# Substitutions in a nanobody against a TetR family regulator

The target was the TetR family transcriptional regulator C-terminal domain-containing protein of *Laribacter hongkongensis*.

Target sequence: MQALVDNIRQGVQENLAPDHSALQLEMLAEAARNPKVAELLRDADTAARQRLHDLLVSPRTSLTPEQASDLHGALDTLCTLFNGLLIRAVLHPQLDREALVRSIQRAVLGILAPLEGLFQPA

Starting nanobody, numbered sequentially rather than by an antibody scheme: DVQLVESGGGVVQPGGSLRLSCVASGYTASIIAVGWYRQAPGKEREKVAHILISGRTYYADSAKGRFTISRDESKNTVYLQMNSLRPEDTAAYYCRAFLFGLFPSYWGQGTLVTVSS

None of these binders was made or assayed, so every structure and binding effect is a prediction.

## Ser30Lys + Pro104Leu

With Ser30Lys + Pro104Leu, predicted binding was far poorer. In CDR1, Ser30 had only grazed the target, whereas lysine lay against its Asp43, Ala44 and Ala47. In CDR3, Pro104 had rested on target Gln10 and Glu14, and leucine found no lasting contact. Two hydrogen bonds elsewhere also went, perhaps because proline had been shaping the loop. The starting design remained the parent sequence.

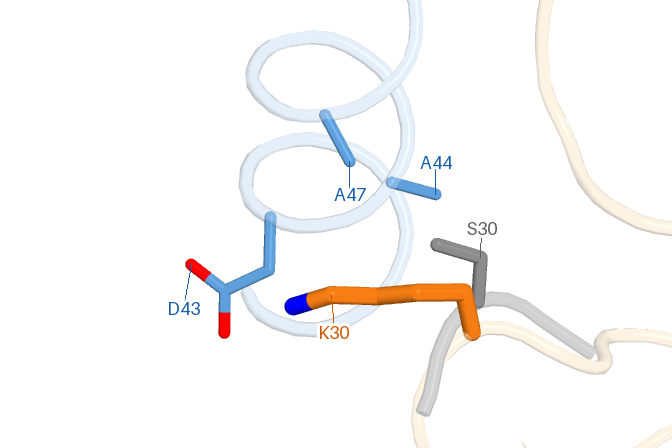
Ser30Lys near target Asp43, Ala44 and Ala47, with the old side chain overlaid in gray, the new one orange and target residues blue. The close-ups each come from a single predicted structure, whose polar contacts are dashed; some don't hold up in repeat predictions, and the text doesn't count them.

## Ala33Phe

Introducing Ala33Phe gave an improvement in predicted binding. The CDR1 alanine had reached only target Leu23, while the ring also covered His20 and Met27. Burying more of this largely nonpolar patch apparently outweighed the loss of two polar framework contacts with target Asp19. This mutant became the parent sequence.

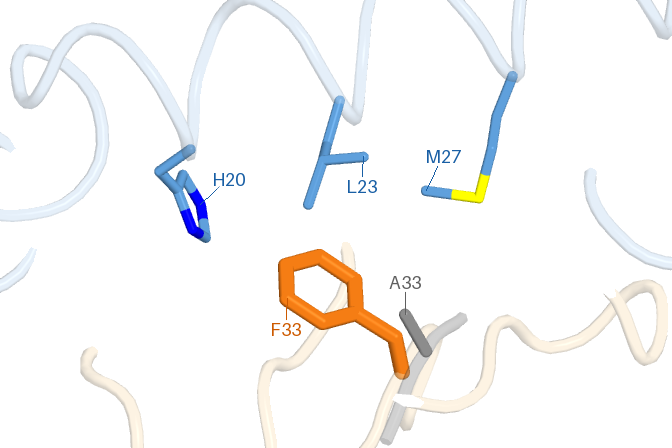
Ala33Phe beside target His20, Leu23 and Met27.

## Ile32Val + Pro104Thr + Ser105Gly

As for Ile32Val + Pro104Thr + Ser105Gly, the mutant was modelled to bind more loosely and was dropped. The shorter valine in CDR1 kept target Met27 but lost Gln24. In CDR3, threonine gave up proline's packing against target Asn7 and Gln10, and glycine lost both the side-chain and backbone hydrogen bonds from Ser105 to target Glu14. Any of these losses could have mattered.

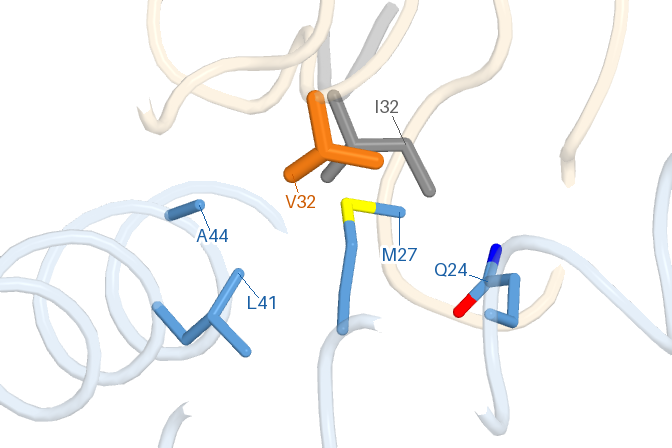
Ile32Val with target Gln24, Met27, Leu41 and Ala44.

## Ser105Leu

Introducing Ser105Leu lowered predicted binding, so serine stayed. Leucine preserved the backbone hydrogen bond to target Glu14 and packed against Glu14 and Asn15, but had no hydroxyl to offer the carboxylate. That bond was probably worth more than the added packing, although binder Phe33 also slipped off target His20 and Met27.

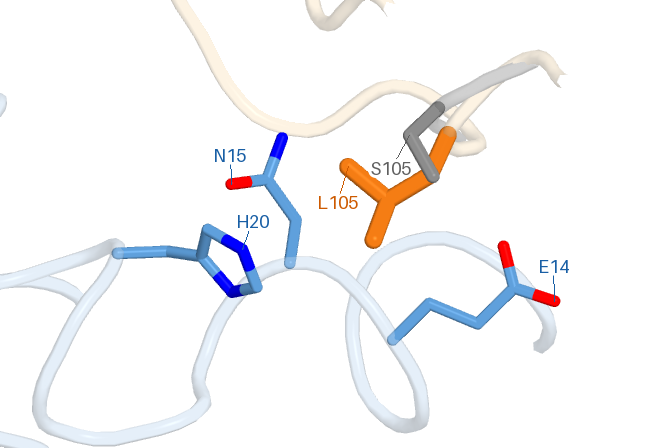
Ser105Leu beside target Glu14, Asn15 and His20.

## Ser30Ile + His50Gly + Ile53Ser

The mutant carrying Ser30Ile + His50Gly + Ile53Ser fell far short of the parent sequence in predicted binding and was discarded. Isoleucine at 30 met the same target residues that serine now did, Ala47 and Ala48. In CDR2, glycine removed the packing of His50 on target Leu23, and serine at 53 scarcely reached target Leu40, where isoleucine had rested. Stripping side chains from two hydrophobic contacts seemed the likelier cost.

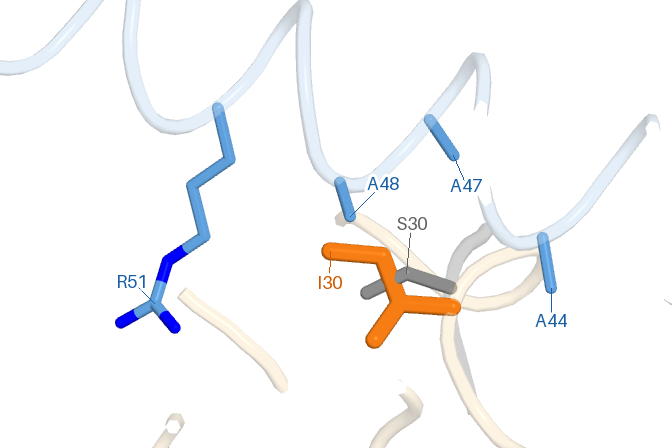
Ser30Ile with target Ala44, Ala47, Ala48 and Arg51.

## Leu99His + Pro104Ser

With Leu99His + Pro104Ser, binding was expected to be poorer, and neither was kept. Histidine in CDR3 leaned on target Arg51, which leucine had only brushed. Serine retained proline's contact with target Gln10 but not Asn7, and binder Phe33 again lost target His20 and Met27. A more flexible loop may have contributed.

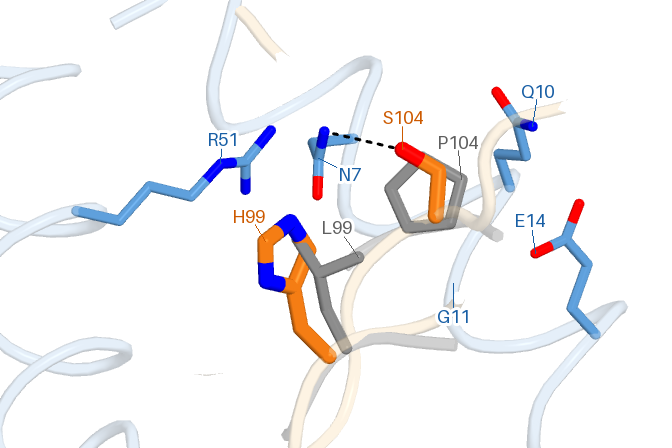
Pro104Ser and Leu99His with target Asn7, Gln10, Gly11, Glu14 and Arg51.

## Ser30Met + Phe100Arg

Introducing Ser30Met + Phe100Arg brought a gain in computed binding. Methionine extended serine's contacts with target Ala47 and Ala48 to Arg51. In CDR3, Phe100 had lain against target Leu28, Ala44 and Asp45. Arginine gave up Leu28 but packed along Ala44, Asp45 and Ala48, formed a salt bridge with Asp45, and hydrogen-bonded to target Gln24 and Asn83. It plausibly satisfied polar groups that a phenyl ring could only cover, though its share of the gain was not isolated. Both substitutions entered the parent sequence.

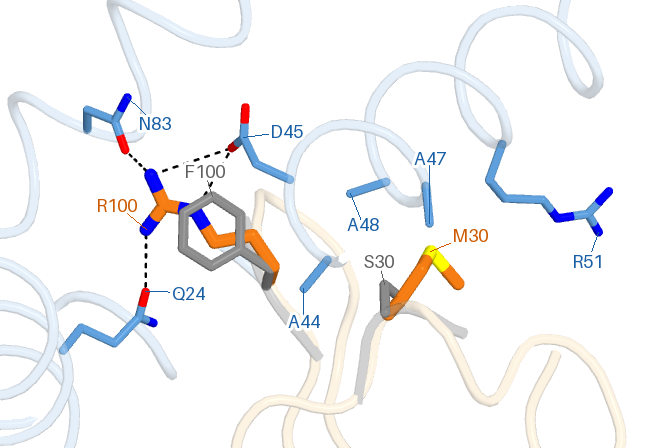
Phe100Arg and Ser30Met among target Gln24, Ala44, Asp45, Ala47, Ala48, Arg51 and Asn83.

## Leu52Met + Arg56Gly

As for Leu52Met + Arg56Gly, this CDR2 mutant was predicted to bind much like the parent sequence, which was retained. Methionine added target Leu23 to leucine's contact with Met27, while glycine abolished the salt bridge from Arg56 to target Glu26. Either the bridge was worth little or the two effects cancelled.

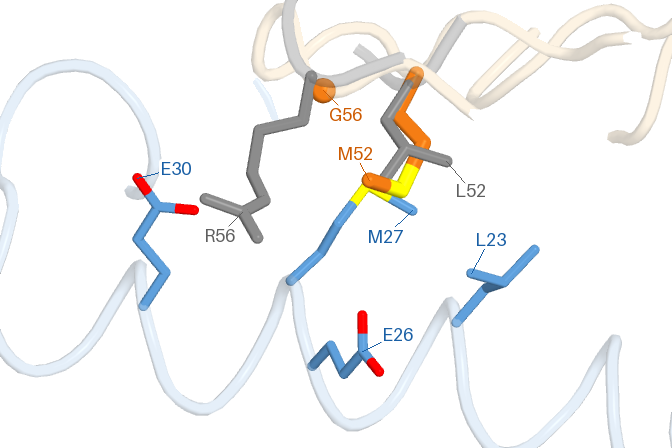
Leu52Met and Arg56Gly near target Leu23, Glu26, Met27 and Glu30.

## Phe33Ile + Arg56Gly + Leu102Ile

Introducing Phe33Ile + Arg56Gly + Leu102Ile raised predicted binding, and all three were carried forward. Isoleucine at 33 held target Leu23 and Met27 while releasing His20, and Gly56 again gave up the bridge to target Glu26. In CDR3, Leu102 had packed only on target Phe82, whereas isoleucine also reached Ile8, Gly11 and Val12. A better fit of the differently branched side chain was an attractive explanation, but was not tested separately.

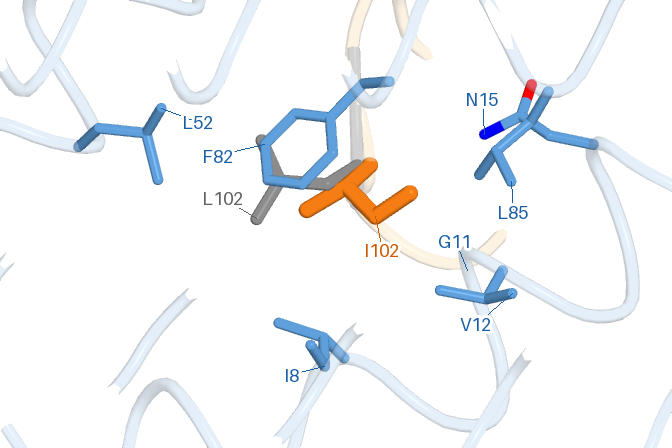
Leu102Ile with target Ile8, Gly11, Val12, Asn15, Leu52, Phe82 and Leu85.

## Ile32Val + Ile53Tyr + Arg96Tyr

The mutant carrying Ile32Val + Ile53Tyr + Arg96Tyr greatly underperformed the parent sequence in modelled binding and was set aside. Valine again lost target Gln24. Ile53 had touched target Leu40 and Leu41, but tyrosine kept only Leu40. At the base of CDR3, Tyr96 merely brushed target His20, and without a positive charge it could not replace arginine's salt bridge to target Glu14.

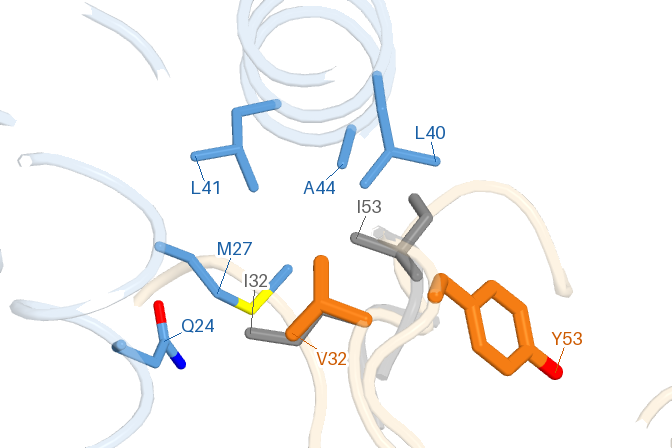
Ile32Val and Ile53Tyr with target Gln24, Met27, Leu40, Leu41 and Ala44.

## Tyr27Glu + Phe98Tyr + Phe103Lys

With Tyr27Glu + Phe98Tyr + Phe103Lys, binding was likely to be far poorer, so none was adopted. Glutamate in CDR1 traded tyrosine's hydrogen bond to target Arg51 for a salt bridge, while the bridge from binder Asp1 to that arginine disappeared. In CDR3, Tyr98 sat on target His20 as phenylalanine had. Phe103 had covered target Ala48, Arg51, Leu52 and Leu55; lysine lost this packing and put a positive charge beside Arg51, making it the chief suspect.

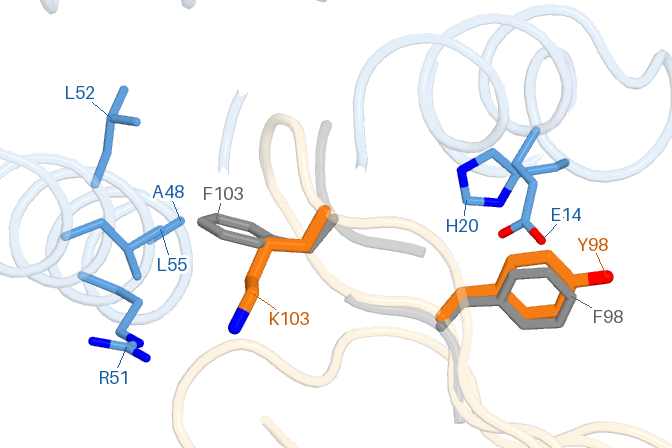
Phe103Lys and Phe98Tyr with target Glu14, His20, Ala48, Arg51, Leu52 and Leu55.

## Met30Leu

Introducing Met30Leu produced no real shift in predicted binding, and methionine stayed. Both side chains lay against target Ala47, Ala48 and Arg51, suggesting that this surface accepted either nonpolar shape.

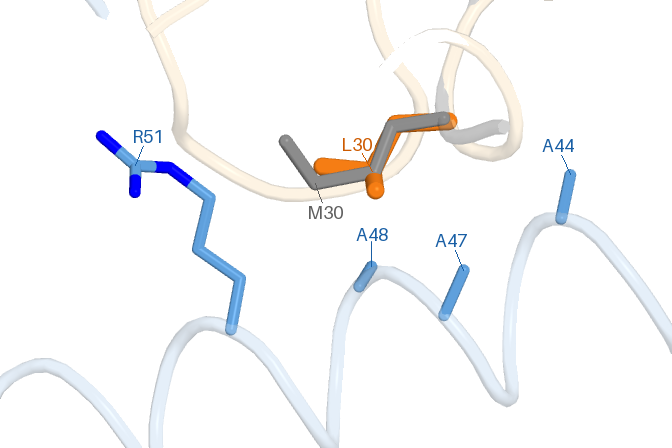
Met30Leu beside target Ala44, Ala47, Ala48 and Arg51.

## Met30Gly + Ile53Pro + Arg100Asn

As for Met30Gly + Ile53Pro + Arg100Asn, the mutant was computed to bind far more loosely and was not pursued. Glycine surrendered methionine's packing, and proline exchanged target Leu41 for Met27 while keeping Leu40. Asparagine, short and neutral, reduced arginine's network to a hydrogen bond with target Asp45. Binder Asp1 and Tyr27 also lost their polar links to target Arg51.

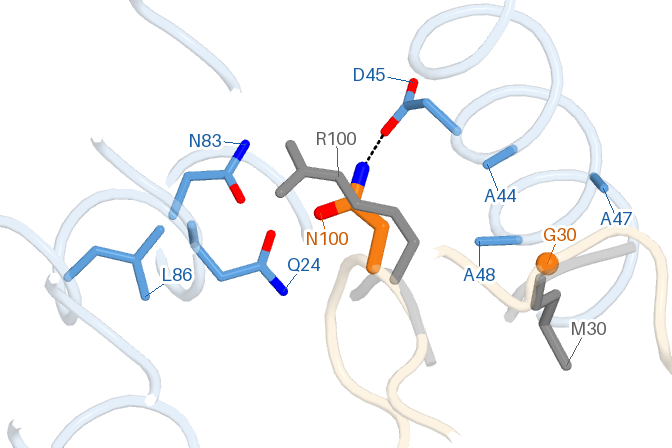
Arg100Asn and Met30Gly with target Gln24, Ala44, Asp45, Ala47, Ala48, Asn83 and Leu86.

## Ile53Met + Ile102Thr + Ser105Tyr

Introducing Ile53Met + Ile102Thr + Ser105Tyr sharply lowered predicted binding, and the parent sequence stood. The mutant could not be placed reliably on the target, so its contacts offered no explanation. Chemically, a hydroxyl at 102 might have suited the nonpolar site by target Ile8, Val12 and Phe82 poorly, and tyrosine might have been too long to reproduce serine's bond to target Glu14.

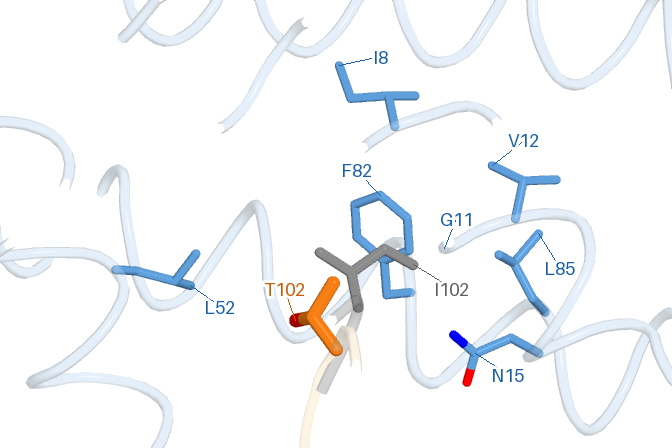
Ile102Thr with target Ile8, Gly11, Val12, Asn15, Leu52, Phe82 and Leu85.

## Ile53Phe + Gly101Asn

The mutant carrying Ile53Phe + Gly101Asn trailed the parent sequence in predicted binding and was not kept. Like tyrosine, phenylalanine at 53 held target Leu40 but lost Leu41. In CDR3, Asn101 preserved glycine's backbone hydrogen bond to target Asn15 and added contact with Phe82, while binder Arg100 came off target Ala48. These small changes did not clearly explain the decline.

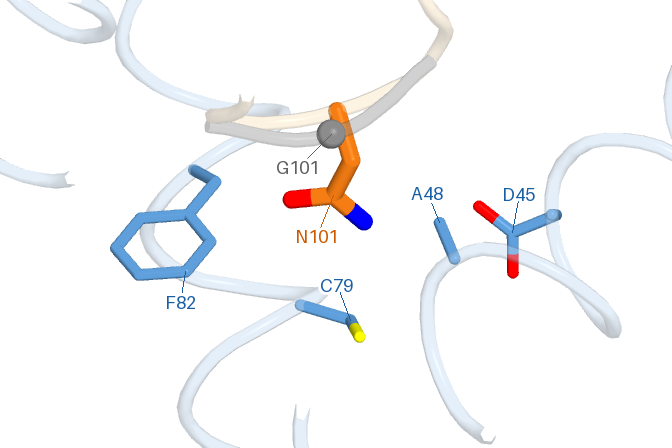
Gly101Asn near target Asp45, Ala48, Cys79 and Phe82.

## Arg100Tyr + Ser105Lys

With Arg100Tyr + Ser105Lys, expected binding was far poorer, and both were rejected. Tyrosine still lay on target Ala44 and Asp45 but lacked arginine's salt bridge and hydrogen bonds. Lysine bonded to the backbone of target Glu14 and packed on Asn15 and His20, without pairing with the carboxylate as serine had. Binder Arg96 lost its bridge to Glu14 too, so polar anchoring probably suffered at both sites.

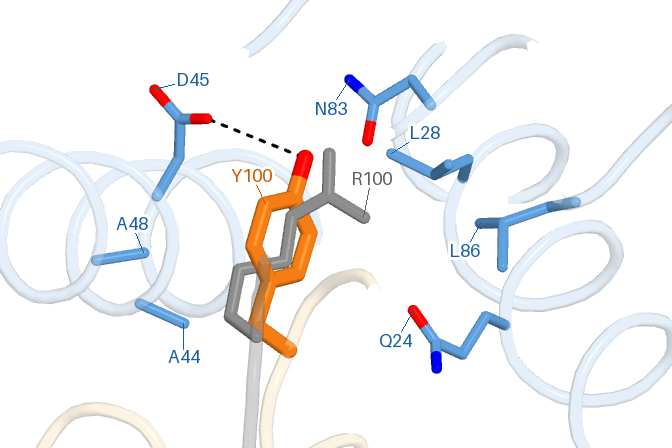
Arg100Tyr with target Gln24, Leu28, Ala44, Asp45, Ala48, Asn83 and Leu86.

## The resulting nanobody

The best design differed from the start by Ser30Met + Ala33Ile + Arg56Gly + Phe100Arg + Leu102Ile. It was predicted to bind far better, with a confidently modelled interface.

Final sequence: DVQLVESGGGVVQPGGSLRLSCVASGYTAMIIIVGWYRQAPGKEREKVAHILISGGTYYADSAKGRFTISRDESKNTVYLQMNSLRPEDTAAYYCRAFLRGIFPSYWGQGTLVTVSS

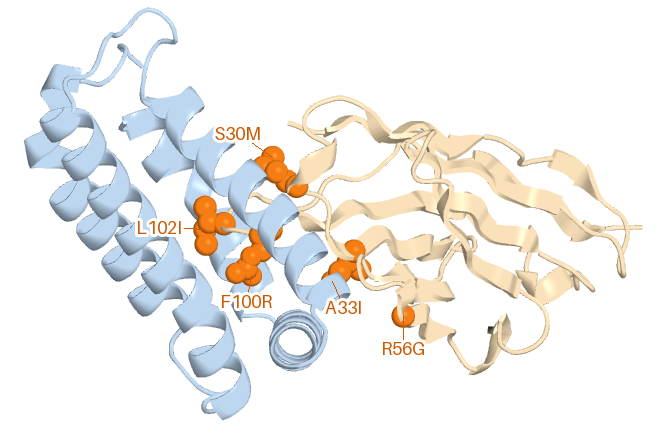
The final complex, with the target pale blue, the binder pale orange and side chains that differ from the start as orange spheres.

## What this target wants from a binder

The predictions favored a CDR3 that combined polar anchors with hydrophobic packing, although many positions were varied only in combination. Binder Arg100 paired with target Asp45 and reached Gln24 and Asn83, while binder Arg96 and Ser105 held target Glu14. Ile102 suited the target's Ile8, Val12 and Phe82, and Phe103 its Leu52 and Leu55. Between and beside these, Gly101 and Pro104 were best left alone.

In CDR1 and CDR2, the models favored nonpolar side chains: methionine or leucine at 30 against target Ala47 and Ala48, isoleucine at 32 and isoleucine or phenylalanine at 33 against Met27, and isoleucine at 53 against Leu40 and Leu41. Binder Asp1 and Tyr27 engaged target Arg51, whereas the salt bridge from binder Arg56 appeared dispensable.

The predictions argued against trimming the packed side chains, replacing Ile53 with an aromatic ring, removing the partners of target Glu14 or Asp45, and putting a positive charge at 103 beside target Arg51.